Interviewer: What surface does the binder cover on this ArsR family transcriptional regulator from Cuniculiplasma?

The target sequence: MNVETCRKIDQEKLLELRQFVSENKFVSNIRTEEMMFRALSDGKRLLFIHLLEKMELCVCDISAITDSPQPTVSNEIKELFRSGLLNRRKDGRWIYYKTSAIGSKILKGSLNE

The starting binder, 69 residues long: DLLDELAELIRSTDNPTEKRFLMLAYAMNEMEEMYQEMEENGVSEEDIDDETQKQMQAMLMQKLDEILA

Predicted structure:
């Protein structure tokens, strides 16, 4: 493997390409497409919203039910809570999560009764 | 600007799966903007209590209702 491949572009060209990336309307559209792709490909988030509408659960329960690593589940649950899609309730040292009204509204946005 | 684009996509799509994912993306981005605005005004995300978070959710719900109307 050739370590030099990361240095094929000289500094002047690198700065030119960085400016192209930062200023181009095409790049703005790519960010929109990236957000749509992440939303469309992240079926686990929708699974968690469905699951937590049925039952209030902590991260360890979600991990066991979905056979997903706890760090992965924890990161996804934190993001969903931060995005307003989950509510939480502290019970001693455990935090239980349940889908919020907004999360339920998003589920209804699909025509899946 | 991104939120405006997402809102237009939500209104124009007839595919329920795409609409659901677009609404998810909208919710995530709208809440992020609210957190950033609060931090710019000196309120850290960790200092936001659950009641304030629910108020932010209510604002998000209103925006989604308006988009879907």
């Amino acid at each position: 493997m050739n370590v030099e491949t990361c240095r094929k572009i000289d500094q002047e060209k690198l700065l030119e390409l960085r400016q192209f990336v930062s200023e181009n309307k095409f790049v703005s559209n790519i960010r929109t497409e990236e957000m749509m792709f992440r939303a469309l490909s992240d079926g686990k988030r929708l699974l968690f919203i469905h699951l937590l509408e049925k039952m209030e659960l902590c991260v360890c329960d979600i991990s066991a039910i979905t056979d997903s690593p706890q760090p992965t589940v924890s990161n996804e649950i934190k993001e969903l809570f931060r995005s307003g899609l989950l509510n939480r309730r502290k019970d001693g040292r455990w935090i239980y999560y349940k889908t919020s009204a907004i999360g339920s509204k998003i589920l209804k946005g699909s025509l899946n009764e | 600007d991104l939120l405006d684009e997402l809102a237009e996509l939500i209104r124009s799509t007839d595919n329920p799966t795409e609409k659901r994912f677009l609404m998810l993306a909208y919710a995530m981005n709208e809440m992020e903007e609210m957190y950033q605005e609060m931090e710019e005004n000196g309120v850290s995300e960790e200092d936001i209590d659950d009641e304030t978070q629910k108020q932010m959710q209510a604002m998000l719900m209103q925006k989604l209702d308006e988009i879907l109307a």

Designer: A largely helical face. The target's Leu46, Leu85, Ile102 and Ile106 form a hydrophobic patch, bordered by Phe81, polar Asn87 and positively charged Arg82 and Lys105. The binder lays its second and third helices across it. All structures and outcomes here are computed predictions, unchecked by experiment.

Interviewer: Each mutant is compared with the reference, the best binder so far. After p.Glu8Arg, does binding go down?

Designer: No, it is predicted to stay level, so the reference stands. Neither side chain at this first-helix position makes lasting contact with the target, which probably explains why reversing the charge matters little.

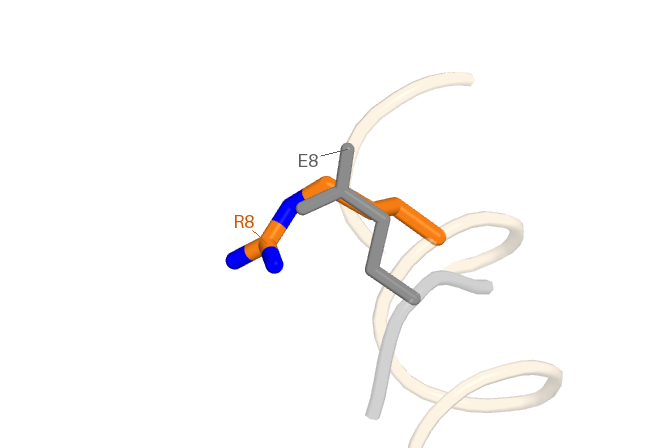
The p.Glu8Arg site, with no target residue near enough to draw; close-ups show old side chains in gray, new ones in orange and target residues in blue. These views use one predicted model apiece and draw its polar contacts as dashes; a bond that most other predictions lack is treated as absent in the text.

Interviewer: Assess whether p.Asp1Glu, p.Lys19Glu and p.Leu68Asn together damage binding.

Designer: They don't; predicted binding is stable, and they aren't kept. The binder's Glu19 gains hydrogen bonds to the target's Ser110 and Leu111, and its Asn68 also bonds to Ser110, while position 1 stays uninvolved. The extra bonds may merely replace bonds to water.

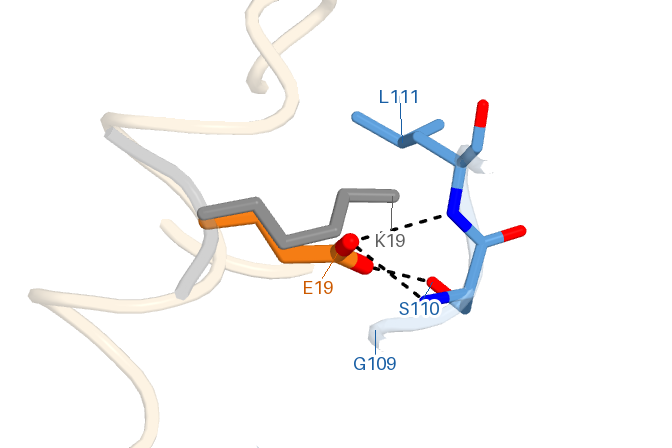
The p.Lys19Glu edit beside target Gly109, Ser110 and Leu111.

Interviewer: Does p.Glu32Arg improve binding?

Designer: No, it makes predicted binding worse and is dropped. The binder's Glu32, in helix two, forms a salt bridge with target Arg82. Arginine pairs with target Glu79 instead, but a positive charge near Arg82 seems a poor trade.

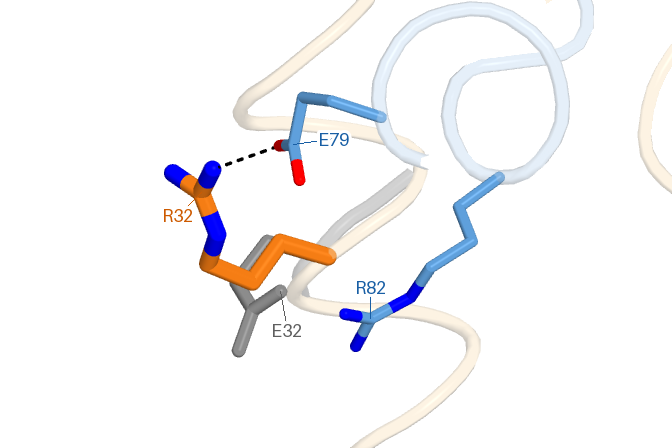
The p.Glu32Arg edit with target Glu79 and Arg82.

Interviewer: If the reference acquired p.Leu24Ile and p.Ala27Ser, which way would binding move?

Designer: Upward, in the prediction, so this becomes the reference. In helix two, the binder's Leu24 rests against target Leu85, whereas isoleucine also reaches Leu46 and Ile106. The binder's Ser27 only grazes the target, much as alanine does. Better filling of the hydrophobic patch is plausible, though neither edit is tested alone.

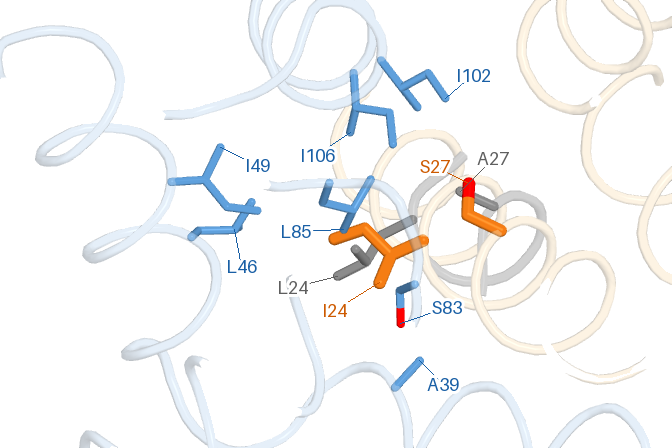
The p.Leu24Ile and p.Ala27Ser edits among target Leu46, Ser83, Leu85, Ile102 and Ile106.

Interviewer: Is binding enhanced by combining p.Lys19Arg, p.Glu32Met and p.Leu60Ser?

Designer: No, predicted binding is greatly diminished, and the mutant is discarded. No reliable bound arrangement emerges. Methionine cannot keep the salt bridge to target Arg82, and serine removes the leucine that covers target Ile102. Either could hurt, and I can't separate them from the edit at position 19.

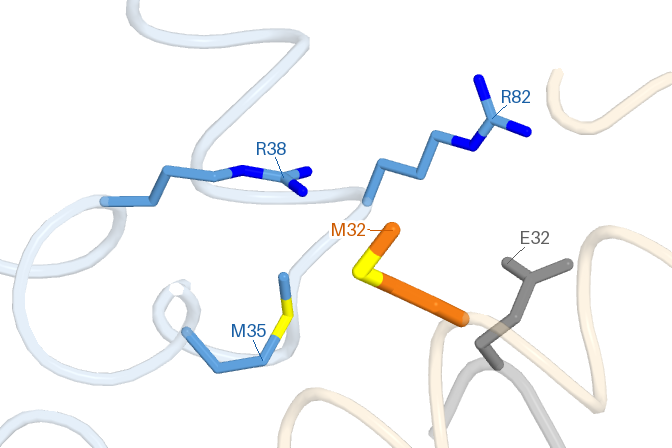
The p.Glu32Met edit with target Met35, Arg38 and Arg82.

Interviewer: Say we put p.Gln57Asn into the binder. Gain, loss or no real change?

Designer: A predicted loss, so glutamine stays. From helix three, it hydrogen-bonds to target Asn87 and lies against Gly84 and Ile102. Asparagine has the same amide but is one carbon shorter, and only skims those residues. The binder's Gln53 also loses its bond to the backbone of target Phe81. Reach appears to matter.

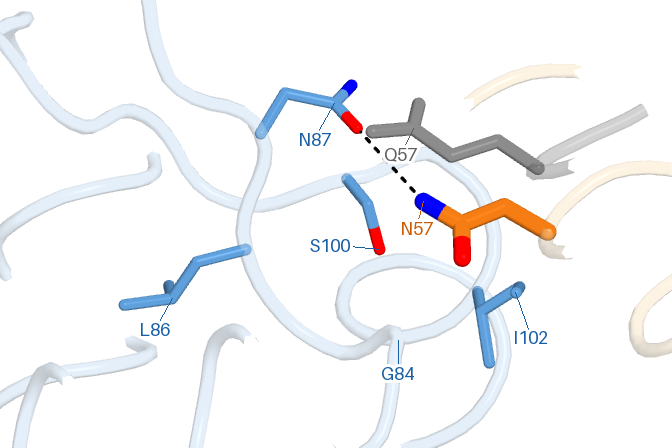
The p.Gln57Asn edit near target Gly84, Asn87 and Ile102.

Interviewer: With p.Leu2Trp and p.Gln57Thr, does binding fall?

Designer: Yes, steeply in the prediction, and neither is kept. Binder position 2 touches target Met35 either way. Threonine lacks the bond to target Asn87, and the binder's Gln53 stops resting on target Phe81. I suspect the shortened residue 57, though the tryptophan could contribute.

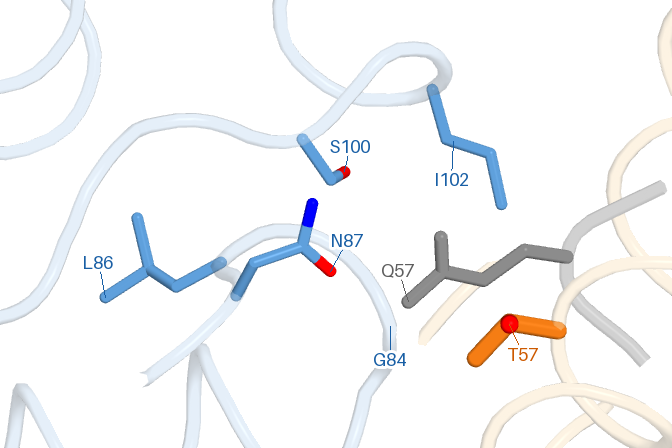
The p.Gln57Thr edit near target Gly84, Asn87 and Ile102.

Interviewer: Assess whether p.Ser27Trp harms binding.

Designer: It does; predicted binding suffers badly, so serine remains. The binder's Ser27 sits just against target Ser83, Leu85, Ile102 and Ile106, and with tryptophan the complex cannot be placed with confidence. The gap probably accommodates alanine or serine but not a double ring.

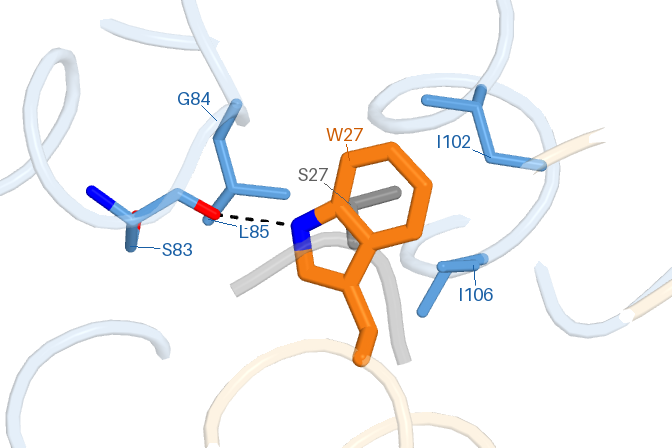
The p.Ser27Trp edit amid target Ser83, Leu85, Ile102 and Ile106.

Interviewer: Does p.Gln53Phe improve binding?

Designer: Yes, it is predicted to, and this is the new reference. Binder position 53, in helix three, gives up its hydrogen bond to the backbone of target Phe81 but still lies against that residue. Pairing two aromatic side chains may be worth more than the bond. The binder's Gln57 also swaps packing against target Gly84 for a bond to its backbone.

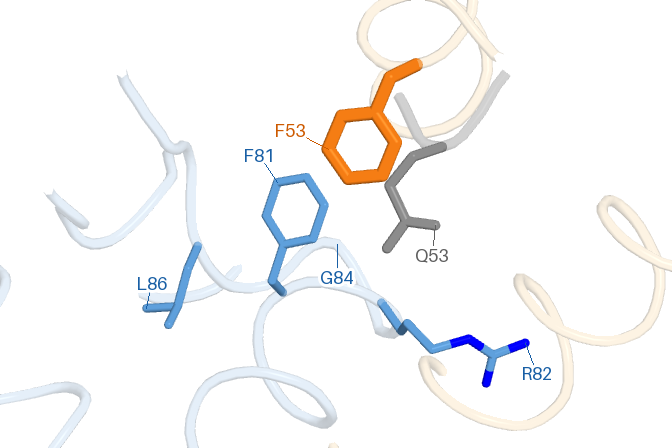
The p.Gln53Phe edit beside target Phe81, Arg82 and Gly84.

Interviewer: Suppose the reference acquires p.Glu45Tyr and p.Leu60Lys. Where does binding go?

Designer: Sharply downward, the prediction says, so both are dropped. There is no dependable docking to inspect. The binder's loop residue Glu45 normally forms a salt bridge with target Arg82, which tyrosine cannot do, and lysine would bring charge to the target's nonpolar Ile102. Both are plausible causes.

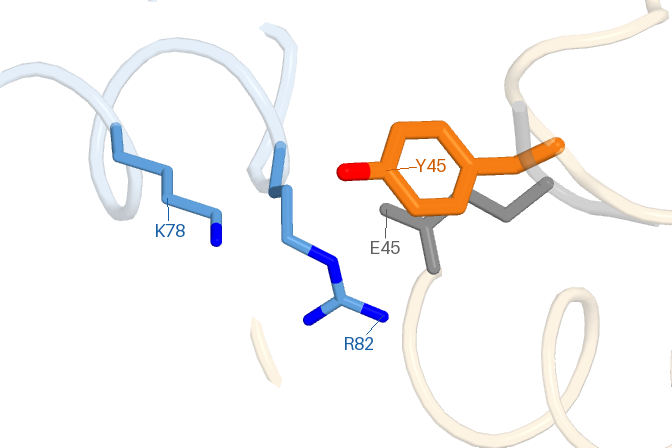
The p.Glu45Tyr edit overlaid on the reference pose, with target Lys78 and Arg82.

Interviewer: Is binding enhanced by p.Glu32Asp?

Designer: No, it is essentially unaltered in the prediction, and glutamate stays. Aspartate keeps the salt bridge to target Arg82. Set beside the arginine mutant, this suggests that charge matters more than length here.

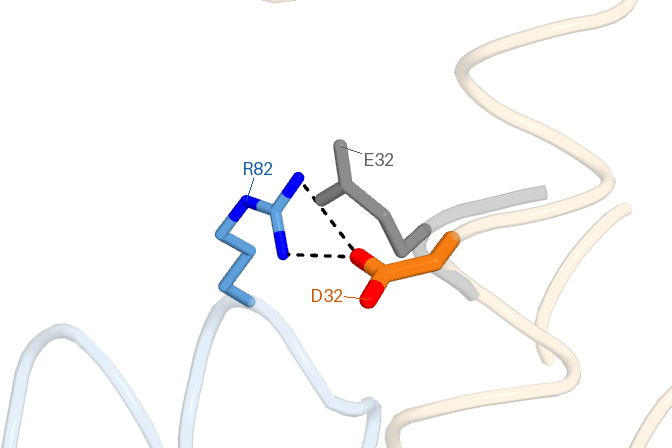
The p.Glu32Asp edit facing target Arg82.

Interviewer: Say we introduce p.Phe21Asn and p.Ile24Glu. Gain, loss or neither?

Designer: A large predicted loss, and we leave them behind. No convincing complex forms. In the reference, the binder's Phe21 leans on target Asp42, while its Ile24 nestles among target Leu46, Leu85 and Ile106. Burying a charge among those hydrocarbons is likely costly, but the asparagine's share is unknown.

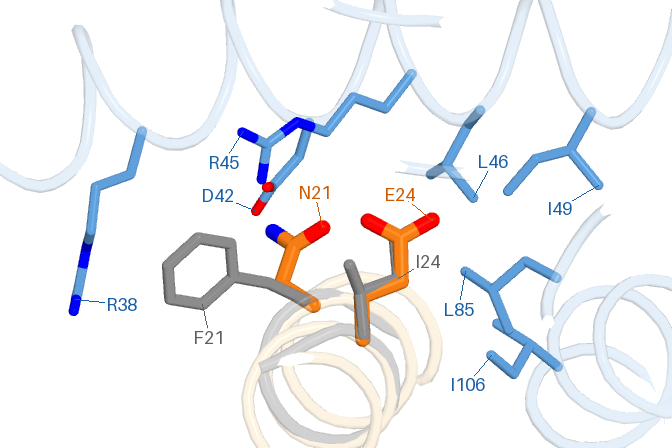
The p.Ile24Glu and p.Phe21Asn edits overlaid on the reference pose, near target Asp42, Leu46, Leu85 and Ile106.

Interviewer: After p.Gln57Thr alone, does binding drop?

Designer: Yes, it is predicted to drop a long way, so the reference holds. Glutamine bonds to target Asn87 and the Gly84 backbone; threonine, apparently too short, does neither and hardly meets Ile102. This edit needs no accompanying tryptophan to do harm.

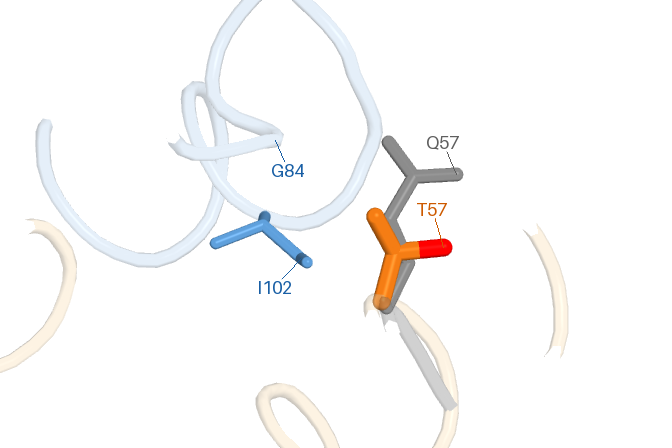
The p.Gln57Thr edit, with the reference overlaid on the mutant pose, near target Gly84 and Ile102.

Interviewer: Assess whether p.Asp65Gly damages binding.

Designer: It does; predicted binding suffers, and aspartate is retained. Late in helix three, it forms a salt bridge with target Lys105. Glycine loses that pairing and may also loosen the helix.

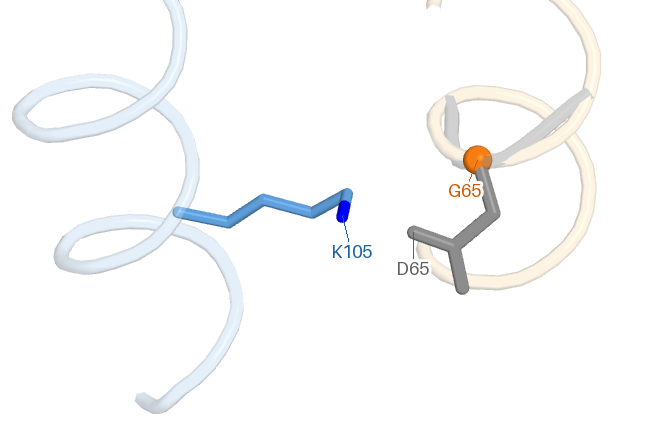
The p.Asp65Gly edit, with the reference overlaid on the mutant pose, beside target Lys105.

Interviewer: Does p.Tyr35Glu improve binding?

Designer: No, predicted binding is much worse, so tyrosine stays. From helix two, it lies along target Arg82 and hydrogen-bonds to its backbone. Glutamate makes a salt bridge there instead, but the binder's Glu32 loses its own. The result seems to be one bridge traded for another, minus the ring and its bond.

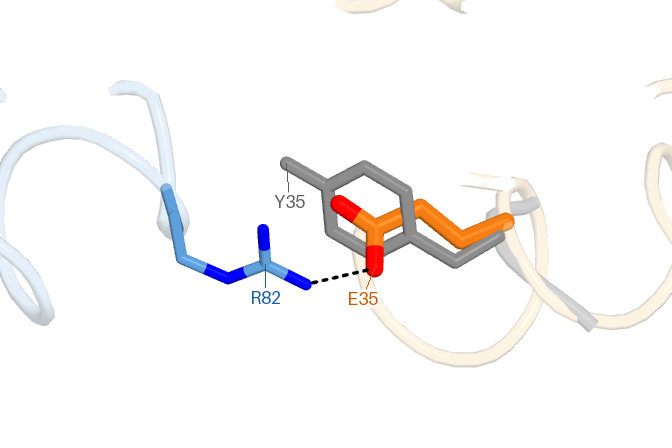
The p.Tyr35Glu edit, with the reference overlaid on the mutant pose, beside target Arg82.

Interviewer: If the reference took on p.Glu45Arg and p.Leu60Met, which way would binding move?

Designer: Far downward, by prediction, and neither carries forward. The binder's Met60 still covers target Ile102, but its Arg45 has no stable partner where glutamate paired with target Arg82. Charge reversal is the likelier cause, though it isn't isolated.

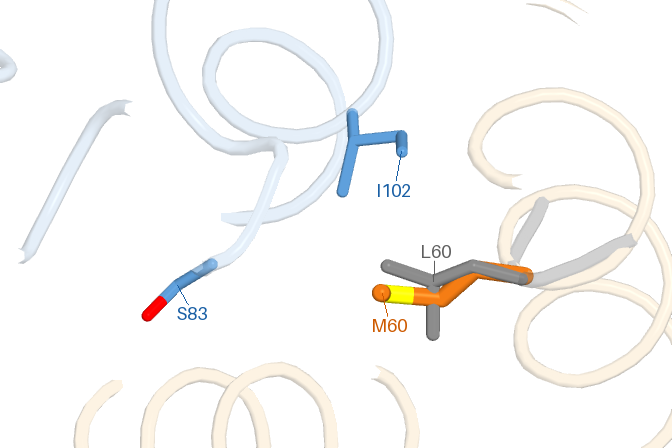
The p.Leu60Met edit, with the reference overlaid on the mutant pose, near target Ser83 and Ile102.

Interviewer: Is binding enhanced by p.Glu45Asp?

Designer: No, predicted binding is about the same, and the reference is unchanged. The shorter acid still pairs with target Arg82, so negative charge seems to be what this loop position supplies.

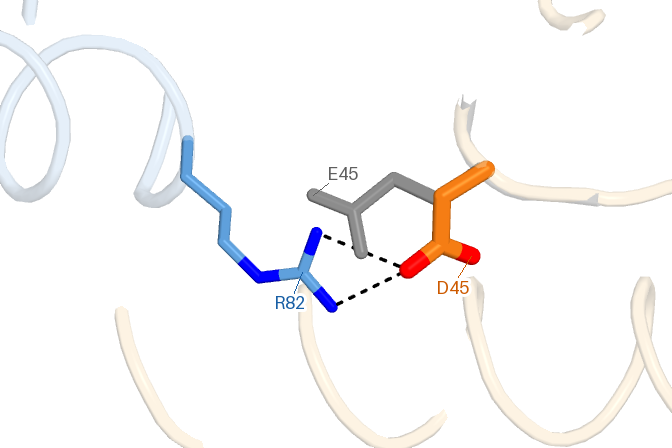
The p.Glu45Asp edit, with the reference overlaid on the mutant pose, facing target Arg82.

Interviewer: Say we combine p.Pro16Val, p.Phe21Gln and p.Glu40Ala. Gain, loss or no real change?

Designer: A predicted gain, and all three are kept. In helix two, valine rests on target Leu111, whereas proline touches Ser110. Glutamine keeps the contact with target Asp42 and adds Leu46, while binder position 40 stays off the interface. A polar amide may suit Asp42, and replacing proline may steady the helix, but no single edit can take the credit.

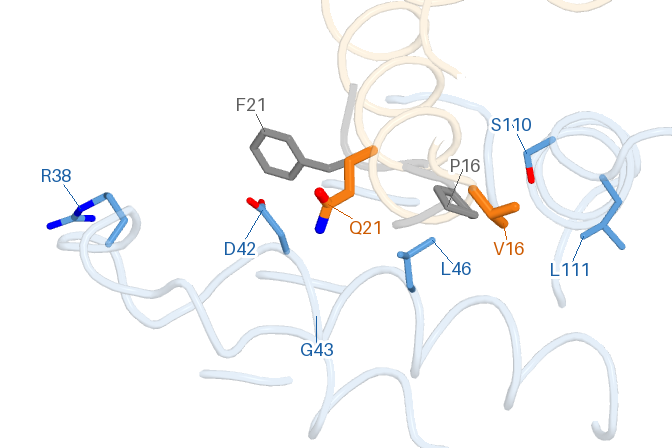
The p.Phe21Gln and p.Pro16Val edits near target Asp42, Leu46, Ser110 and Leu111.

Interviewer: Which design is best overall?

Designer: That last mutant, which carries p.Pro16Val, p.Phe21Gln, p.Leu24Ile, p.Ala27Ser, p.Glu40Ala and p.Gln53Phe. It is predicted to bind far better than the start, with a confidently modelled interface.

Its sequence: DLLDELAELIRSTDNVTEKRQLMIAYSMNEMEEMYQEMEANGVSEEDIDDETFKQMQAMLMQKLDEILA

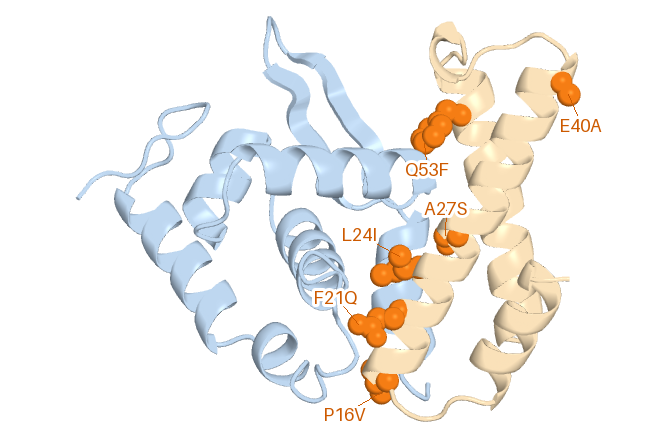
The final complex, with the target pale blue, the binder pale orange and side chains that differ from the start as orange spheres.

Interviewer: So what does this target want from a binder?

Designer: The predictions favor a nonpolar center, with the binder's Ile24 against target Leu46, Leu85 and Ile106, its Leu60 on target Ile102, and a small residue at binder position 27. Both hydrophobic positions are tested only in combinations, so their individual weight is uncertain.

Around that center, they favor phenylalanine at binder position 53 for target Phe81, and glutamine at 57 to reach target Asn87 and Gly84. Target Arg82 is best served by the binder's Tyr35 plus acids at 32 and 45, either of which can be aspartate. Target Lys105 suits the binder's Asp65.

They argue against bulk at binder position 27, shortening 57, replacing the ring at 35 with an acid, removing the acids that face the target's positive charges and, more tentatively, putting charge into the hydrophobic patch.